# Substitutions in a minibinder against a Tissierellia phosphoesterase

The target is a phosphoesterase from Tissierellia.

Target sequence: MKIGIISDSHGAFGDFKKAYDFLEDADYILHLGDVLYHGPRNDLPDGYDPKSLAELIKNDDRFIFIKGNCDSEVDEMVTAKKIEDKYLLLEFDNFKFLLSHGHRKNINSEISGAESKGYDGFFYGHTHVKRLEKDKILVLNPGSTSIPKDCCKSFALYEDGTFYLYNLEDLSIIKLVKMAGEDE

Starting binder sequence: GLVDYAIKRIASYKENALMEQVYFMFSFIALHSSDKYQTEAVKEMIKKEKKLYKLHGMEDYSDENNGKPLTEEEKKILDEIKEDFKKIIQQ

Predicted complex (target, then binder):
Amino acid sequence: MKIGIISDSHGAFGDFKKAYDFLEDADYILHLGDVLYHGPRNDLPDGYDPKSLAELIKNDDRFIFIKGNCDSEVDEMVTAKKIEDKYLLLEFDNFKFLLSHGHRKNINSEISGAESKGYDGFFYGHTHVKRLEKDKILVLNPGSTSIPKDCCKSFALYEDGTFYLYNLEDLSIIKLVKMAGEDE
Amino acid sequence: GLVDYAIKRIASYKENALMEQVYFMFSFIALHSSDKYQTEAVKEMIKKEKKLYKLHGMEDYSDENNGKPLTEEEKKILDEIKEDFKKIIQQ
Repeated sequence: MKIGIISDSHGAFGDFKKAYDFLEDADYILHLGDVLYHGPRNDLPDGYDPKSLAELIKNDDRFIFIKGNCDSEVDEMVTAKKIEDKYLLLEFDNFKFLLSHGHRKNINSEISGAESKGYDGFFYGHTHVKRLEKDKILVLNPGSTSIPKDCCKSFALYEDGTFYLYNLEDLSIIKLVKMAGEDE
Repeated sequence: GLVDYAIKRIASYKENALMEQVYFMFSFIALHSSDKYQTEAVKEMIKKEKKLYKLHGMEDYSDENNGKPLTEEEKKILDEIKEDFKKIIQQ
């Protein structure tokens, strides 16, 4: 199974499109929130074009969303997608992952809660800072495709038991983690 | 129309539903009036939004302070943002 994982696109169509084209053969694309609105903490990203981004999303059935702090009911109106879930539990390849945007509760508390429930991982966004690590469970933040608060624009990919973080500009692998526990 | 809907919608929010109504307004402009989004009027709205969120303890955009009562200064800024919104979408 091949799953793209994107977050905090904030209406920057050009950057999103680059990740989207890379994910052409993905089975699903998870968007962890903050789809179209730039957000008050941020300058307008280069290539801000929420209309084009909404149209691209509307025309693709692979997208699964959770609601971020910069998402509103208008996002659902223009994309014709469900963007109302505050939390989503996904099961694929016999793994259970909890998805949240990351603005609702303390992140360490969310991770501990997912561990105690026996989930295999926790995905979040919001910080615009990429994270990929596995201690007891897999913790993933794909970063932002457009407005990074760290070194670079990024997105993530899951393929057949491995998570990857990609640099958006050159499509190089920043980091990978295998669910099979080779890092332990 | 959509403009009349948006004006009625922002009047219907609970005052302390701060994130919800502010995000509705900016998202509506960005998607309905996108040619106006890079105007000086929207830039001034963004400055007011940043100030409001800082005063309300929401500069990290967490839910923890969303829903708390607004101060009189915060109410004034929110009303200014709403007036700016109405002017922009009615052009």

All structures and binding effects described here are computed predictions, not measurements.

## Helix 2 and the loop after helix 3

Are the binder substitutions His32→Phe and Tyr61→Gly, made together, harmful or helpful to the complex? Helpful, according to the prediction.

The starting design cannot be placed on the target with confidence. In the variant, Phe32 on helix 2 rests against target Met77 and Val78, a nonpolar patch that suits a hydrophobic ring. Gly61, in a loop, forms a backbone hydrogen bond to target Asn69, perhaps aided by glycine's flexibility. Neither substitution can be credited alone. Both are kept, and this variant becomes the reference, the best design so far, on which the next variant is built and against which it is judged.

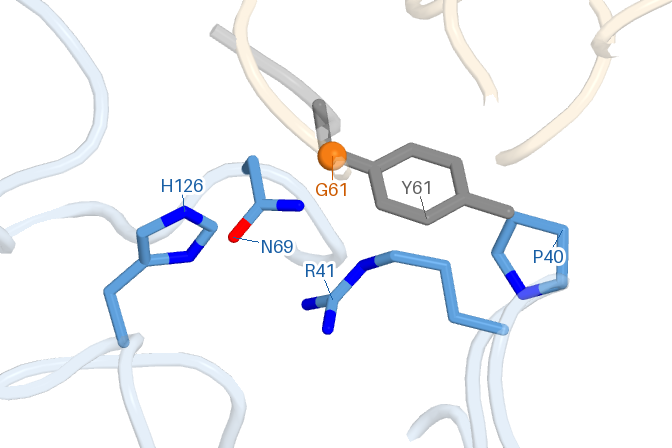
Tyr61→Gly is shown near target Pro40, Arg41, Asn69 and His126, with the old side chain gray, the new residue orange and the target's residues blue. Dashes in these pictures mark polar contacts in a single prediction; the discussion ignores those that don't recur across predictions.

## Helix 1 and the loop near target Arg41

Relative to the reference, would Tyr5→Asn with Glu59→Gln be expected to raise or lower binding? Neither; predicted binding stays about the same, and the reference is unchanged.

Tyr5 on helix 1 hydrogen-bonds to target Glu73 and lies against target Met77, whereas the shorter asparagine makes no lasting contact. Binder loop position 59 only grazes target Arg41 with either side chain. The bond from binder Gly61 to target Asn69 also disappears. These contacts seem dispensable, unless the two substitutions offset each other.

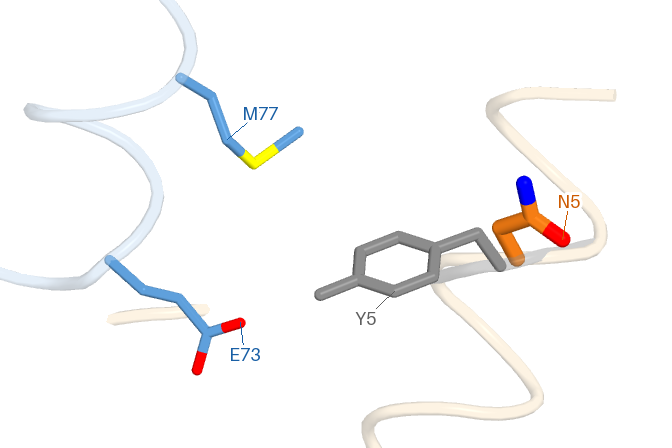
Tyr5→Asn is shown with target Glu73 and Met77.

What would you expect Arg9→Pro to do to the strength of binding, if anything? It is predicted to weaken it, so Arg9 stays.

From helix 1, Arg9 lies along target Glu73 and forms a salt bridge with it. Proline hardly reaches that glutamate, and binder Tyr5 loses its hydrogen bond to it. The missing charge pair is a likely cause. Proline, lacking a backbone NH, may also disturb the helix.

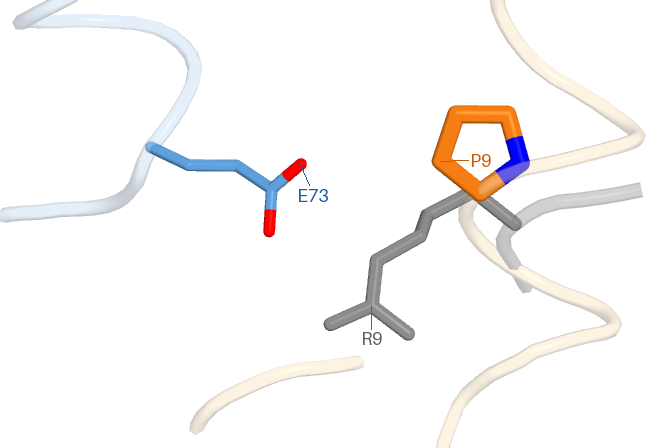
Arg9→Pro is shown with target Glu73.

Would Arg9→Tyr leave the design binding any differently from the reference? Yes, more weakly in the prediction, and it is set aside.

Tyrosine replaces the salt bridge to target Glu73 with a hydrogen bond. Binder Tyr5 loses its hold on target Glu73 and Met77, while binder Tyr23 shifts from target Pro40 toward Asp71, Ser72 and the backbone of Cys70. Since both proline and tyrosine fall short, the positive charge probably matters here.

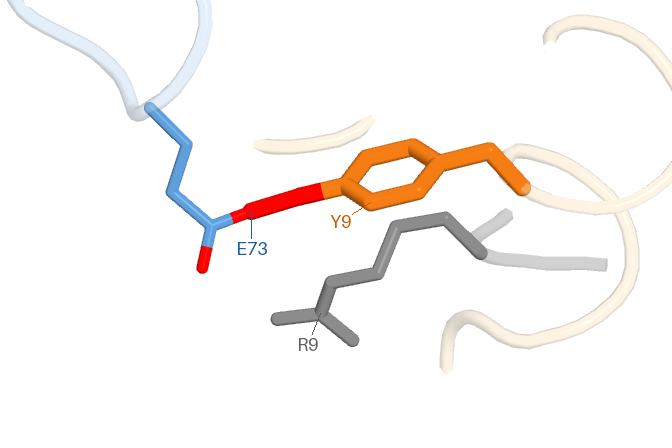
Arg9→Tyr is shown with target Glu73.

Is Asp60→Met harmful or helpful to the complex? It is computed to be harmful, so the reference stands.

Asp60, in the binder loop, only brushes target Arg41 and His126, and methionine keeps just the faint contact with Arg41. Binder Lys50 gains a salt bridge to target Asp43, and binder Gly61 loses its bond to target Asn69. That bond is also missing from the earlier neutral variant, so the contacts do not readily explain this result.

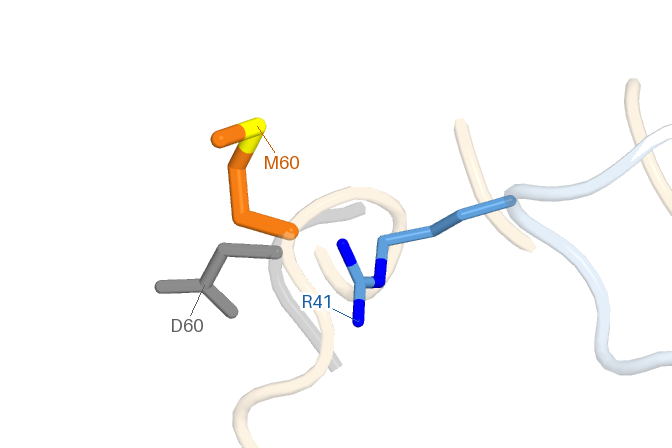
Asp60→Met is shown with target Arg41.

## Helices 2 and 3

Should Phe32→Trp raise or lower binding relative to the reference? Neither; modelled binding is essentially unchanged, and Phe32 is retained.

Phenylalanine covers target Met77 and Val78. Tryptophan covers target Val74 and Val78 instead, and binder Leu31 loses contact with Val74. The larger ring appears to redistribute the nonpolar packing without improving it.

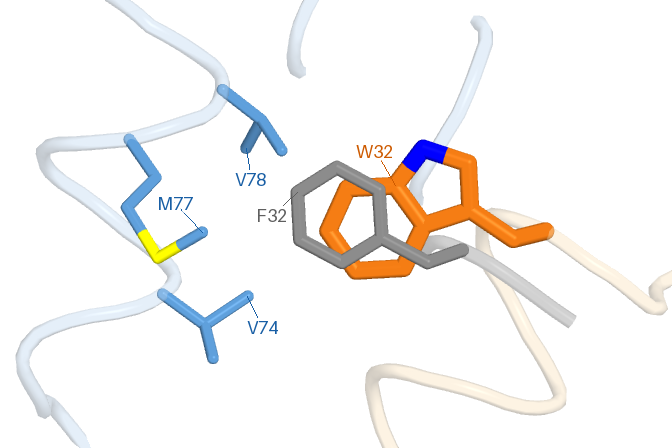
Phe32→Trp is shown with target Val74, Met77 and Val78.

What, if anything, would Ile46→Leu do to the strength of binding? It is predicted to strengthen it greatly, and this variant becomes the reference.

On helix 3, isoleucine only skims target His38, whereas leucine settles against it. The two residues are isomers, which points to shape as the explanation. Leucine branches one carbon farther from the backbone, which may bring its bulk closer to the histidine ring, and it is generally more comfortable in a helix.

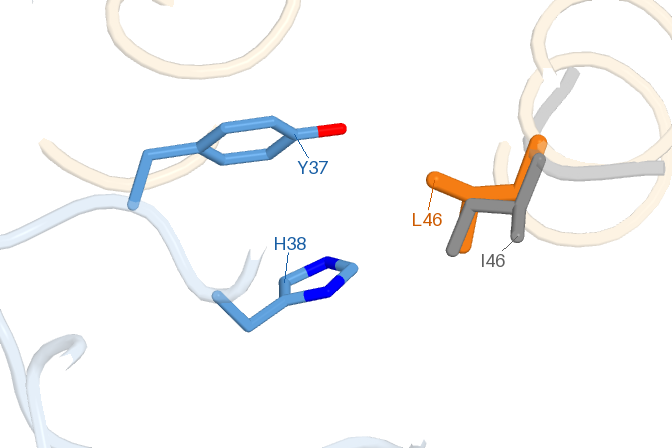
Ile46→Leu is shown with target Tyr37 and His38.

Would Glu49→Ala make the design bind any differently? Yes, far more weakly by prediction, so it is not kept.

Glu49, also on helix 3, hydrogen-bonds to target Tyr37 and leans on target Pro40. Alanine keeps neither contact, and the bond from binder Gly61 to target Asn69 is lost. New contacts from binder Phe32, Leu46 and Met58, to target Val74, Pro40 and Arg41 respectively, do not compensate. Alanine suits helices well, so the loss of glutamate's own interactions is the likelier cause.

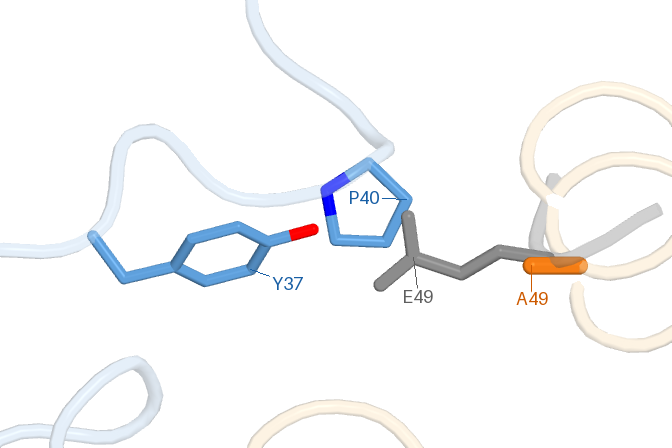
Glu49→Ala is shown with target Tyr37 and Pro40.

Does Glu49→Lys harm or help the complex? The prediction is severe harm, and Glu49 remains.

Where glutamate engages target Tyr37 and Pro40, the lysine variant has no reliable docked arrangement from which to read contacts. Lysine is long, but it reverses the charge and cannot accept a hydrogen bond from a tyrosine hydroxyl. Length alone is apparently not enough.

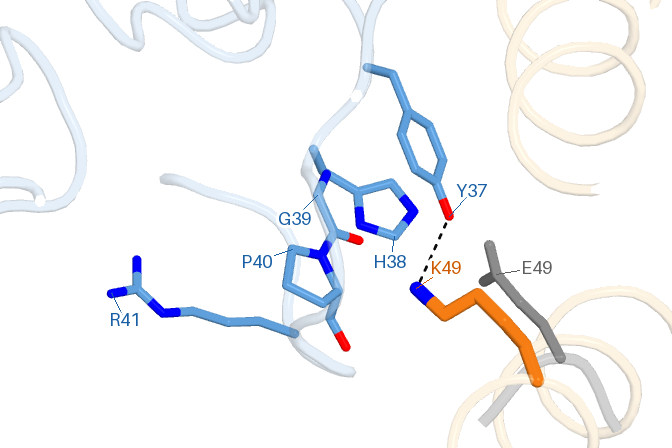
Glu49→Lys is shown with target Tyr37, His38, Gly39, Pro40 and Arg41.

## The binder's loops

Would Glu59→Asp together with Gly61→Glu be expected to raise or lower binding? Lower it, the prediction says, so neither is carried forward.

Binder position 59 remains in marginal contact with target Arg41. Glu61 gives up glycine's backbone bond to target Asn69, but it rests on target Arg41, makes a backbone hydrogen bond to His126 and forms a salt bridge with Lys149. These added contacts do not account for the decline. The loop may prefer glycine's flexibility, although the two substitutions cannot be separated.

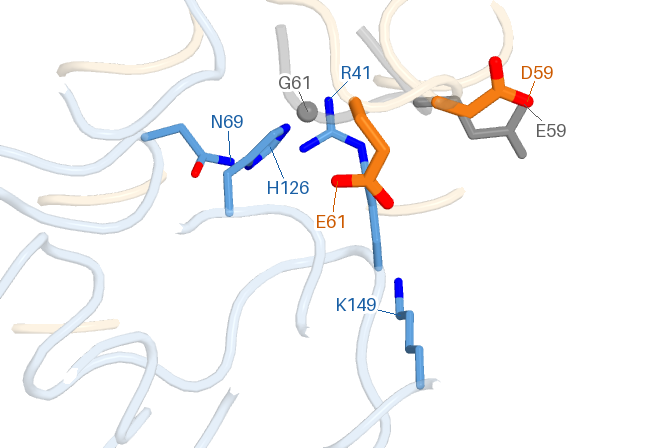
Gly61→Glu and Glu59→Asp are shown with target Arg41, Asn69, His126 and Lys149.

What effect on binding, if any, would you expect from Tyr37→Phe in the binder? Binding is computed to weaken, and the tyrosine is retained.

The binder's Tyr37 sits in a loop, where it hydrogen-bonds to target His38 and nestles against that residue and target Tyr48. Phenylalanine keeps the packing and also meets target Leu44, but it has no hydroxyl for the hydrogen bond. That polar link is probably what makes tyrosine preferable.

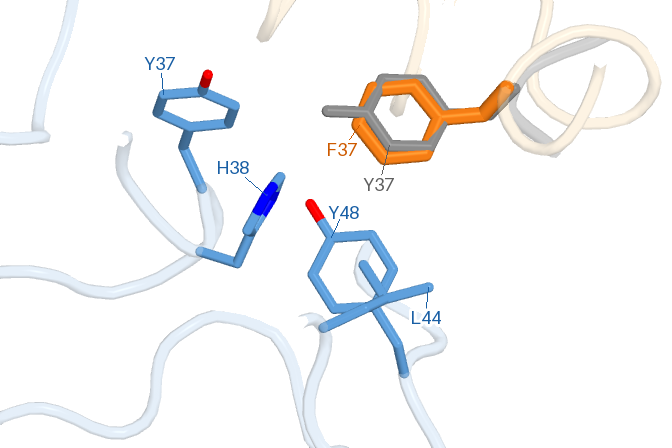
Binder Tyr37→Phe is shown with target Tyr37, His38, Leu44 and Tyr48.

## Helices 2 and 3 around target Pro50, Pro40 and Asn69

Would Leu31→Gln leave the design binding any differently from the reference? No, essentially no differently in the prediction, so Leu31 stays.

On helix 2, Leu31 fits among target Leu36, Pro50, Lys51, Val74 and Val78. Glutamine keeps the valine contacts and hydrogen-bonds to the backbone of Pro50. The new bond plausibly makes up for the reduced packing.

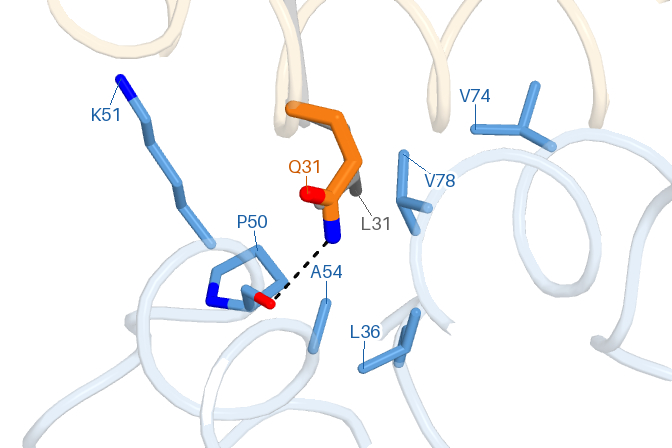
Leu31→Gln is shown with target Leu36, Pro50, Lys51, Ala54, Val74 and Val78.

Is Leu31→Phe harmful or helpful to the complex? Harmful, as modelled, and the reference is unchanged.

Phenylalanine still meets target Pro50, Lys51 and Val78 and reaches Ala54, but it loses Leu36 and Val74. A new backbone hydrogen bond from binder Asp60 to target His126 does not rescue it. This site seems to accommodate leucine or a flexible glutamine more easily than a broad, rigid ring.

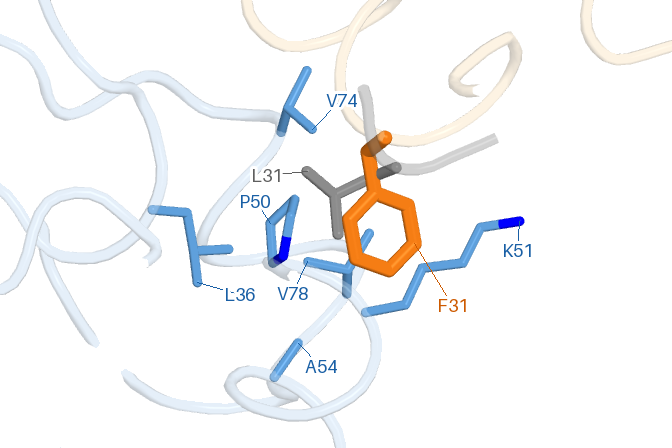
Leu31→Phe is shown with target Leu36, Pro50, Lys51, Ala54, Val74 and Val78.

Relative to the reference, is Glu49→Val likely to raise or lower binding? It is predicted to lower it sharply, and it is discarded.

Valine makes no stable contact in place of those with target Tyr37 and Pro40. Binder Leu46 slips from target His38 to Pro40, and binder Met19 and Gly61 both release target Asn69. Binder Phe32 and Tyr53 gain packing against target Val74 and Arg41, respectively, but not enough to compensate. Together with alanine and lysine, this suggests that the position needs both glutamate's reach and its ability to accept a hydrogen bond.

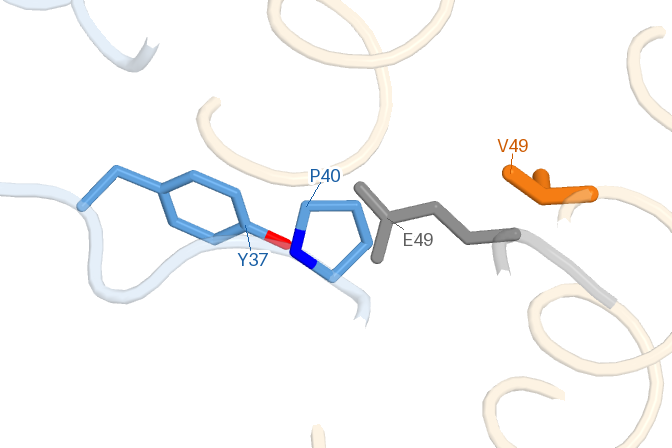
Glu49→Val is shown with target Tyr37 and Pro40.

What would you expect Tyr23→Asn to do to binding, if anything? It is predicted to strengthen it by a large margin, and this variant becomes the reference.

Tyr23 on helix 2 lies against target Tyr37, Pro40, Asn69 and Cys70. Asparagine keeps the Cys70 contact and hydrogen-bonds to the backbone of target Asn69 and Asp71. A small amide, able both to donate and to accept hydrogen bonds, probably matches this loop's main chain better than a bulky ring does. Elsewhere, binder Asp63 gains a backbone-to-backbone bond with target His103, which may contribute, while binder Gly61 loses its bond to target Asn69.

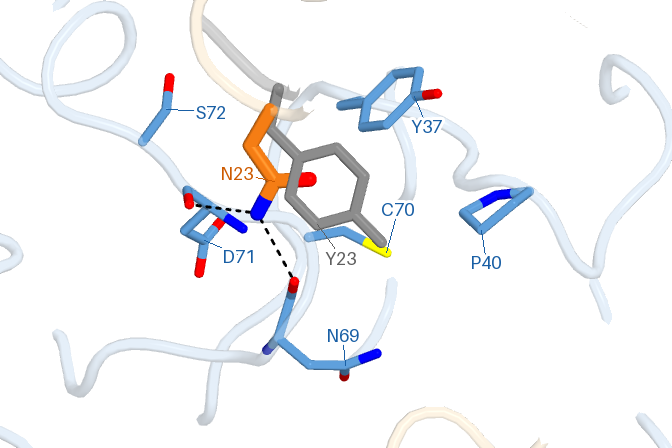
Tyr23→Asn is shown with target Tyr37, Pro40, Asn69, Cys70, Asp71 and Ser72.

## The whole interface

The best design of the series combines Tyr23→Asn, His32→Phe, Ile46→Leu and Tyr61→Gly. It is predicted to bind far better than the start, and its interface is modelled with confidence.

Final binder sequence: GLVDYAIKRIASYKENALMEQVNFMFSFIALFSSDKYQTEAVKEMLKKEKKLYKLHGMEDGSDENNGKPLTEEEKKILDEIKEDFKKIIQQ

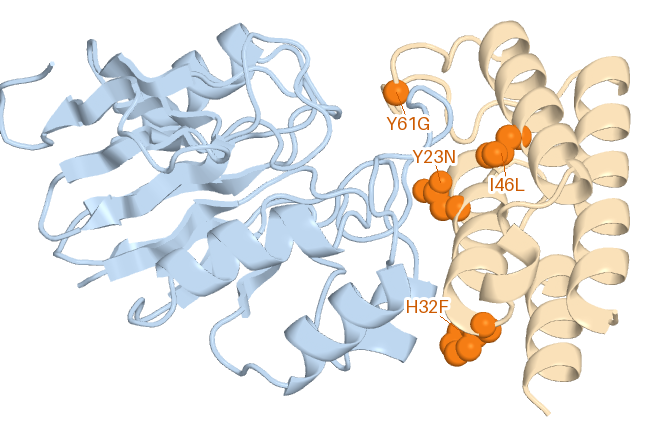
The final complex is shown with the target pale blue, the binder pale orange and the side chains that differ from the start as orange spheres.

Along the target loop from Tyr37 to Pro40, the predictions favor glutamate at binder position 49 to bond with target Tyr37, leucine at 46 to fit against target His38, and tyrosine at 37 to bond with the same histidine. Along target Asn69 to Glu73, they favor asparagine at binder position 23 for the backbone and arginine at 9 for the negative charge. For the nonpolar patch around target Val74, Met77 and Val78, leucine or glutamine serves at binder position 31, and phenylalanine or tryptophan at 32. They also favor keeping binder Asp60 and Gly61, although the reasons are less clear and position 61 is never changed alone.

The predictions argue against replacing binder Glu49 or Arg9, removing the hydroxyl of binder Tyr37, using isoleucine at 46, or placing a bulky ring at 23 or 31. Overall, they favor side chains matched in shape and hydrogen bonding to their part of the target over those that simply add contacts.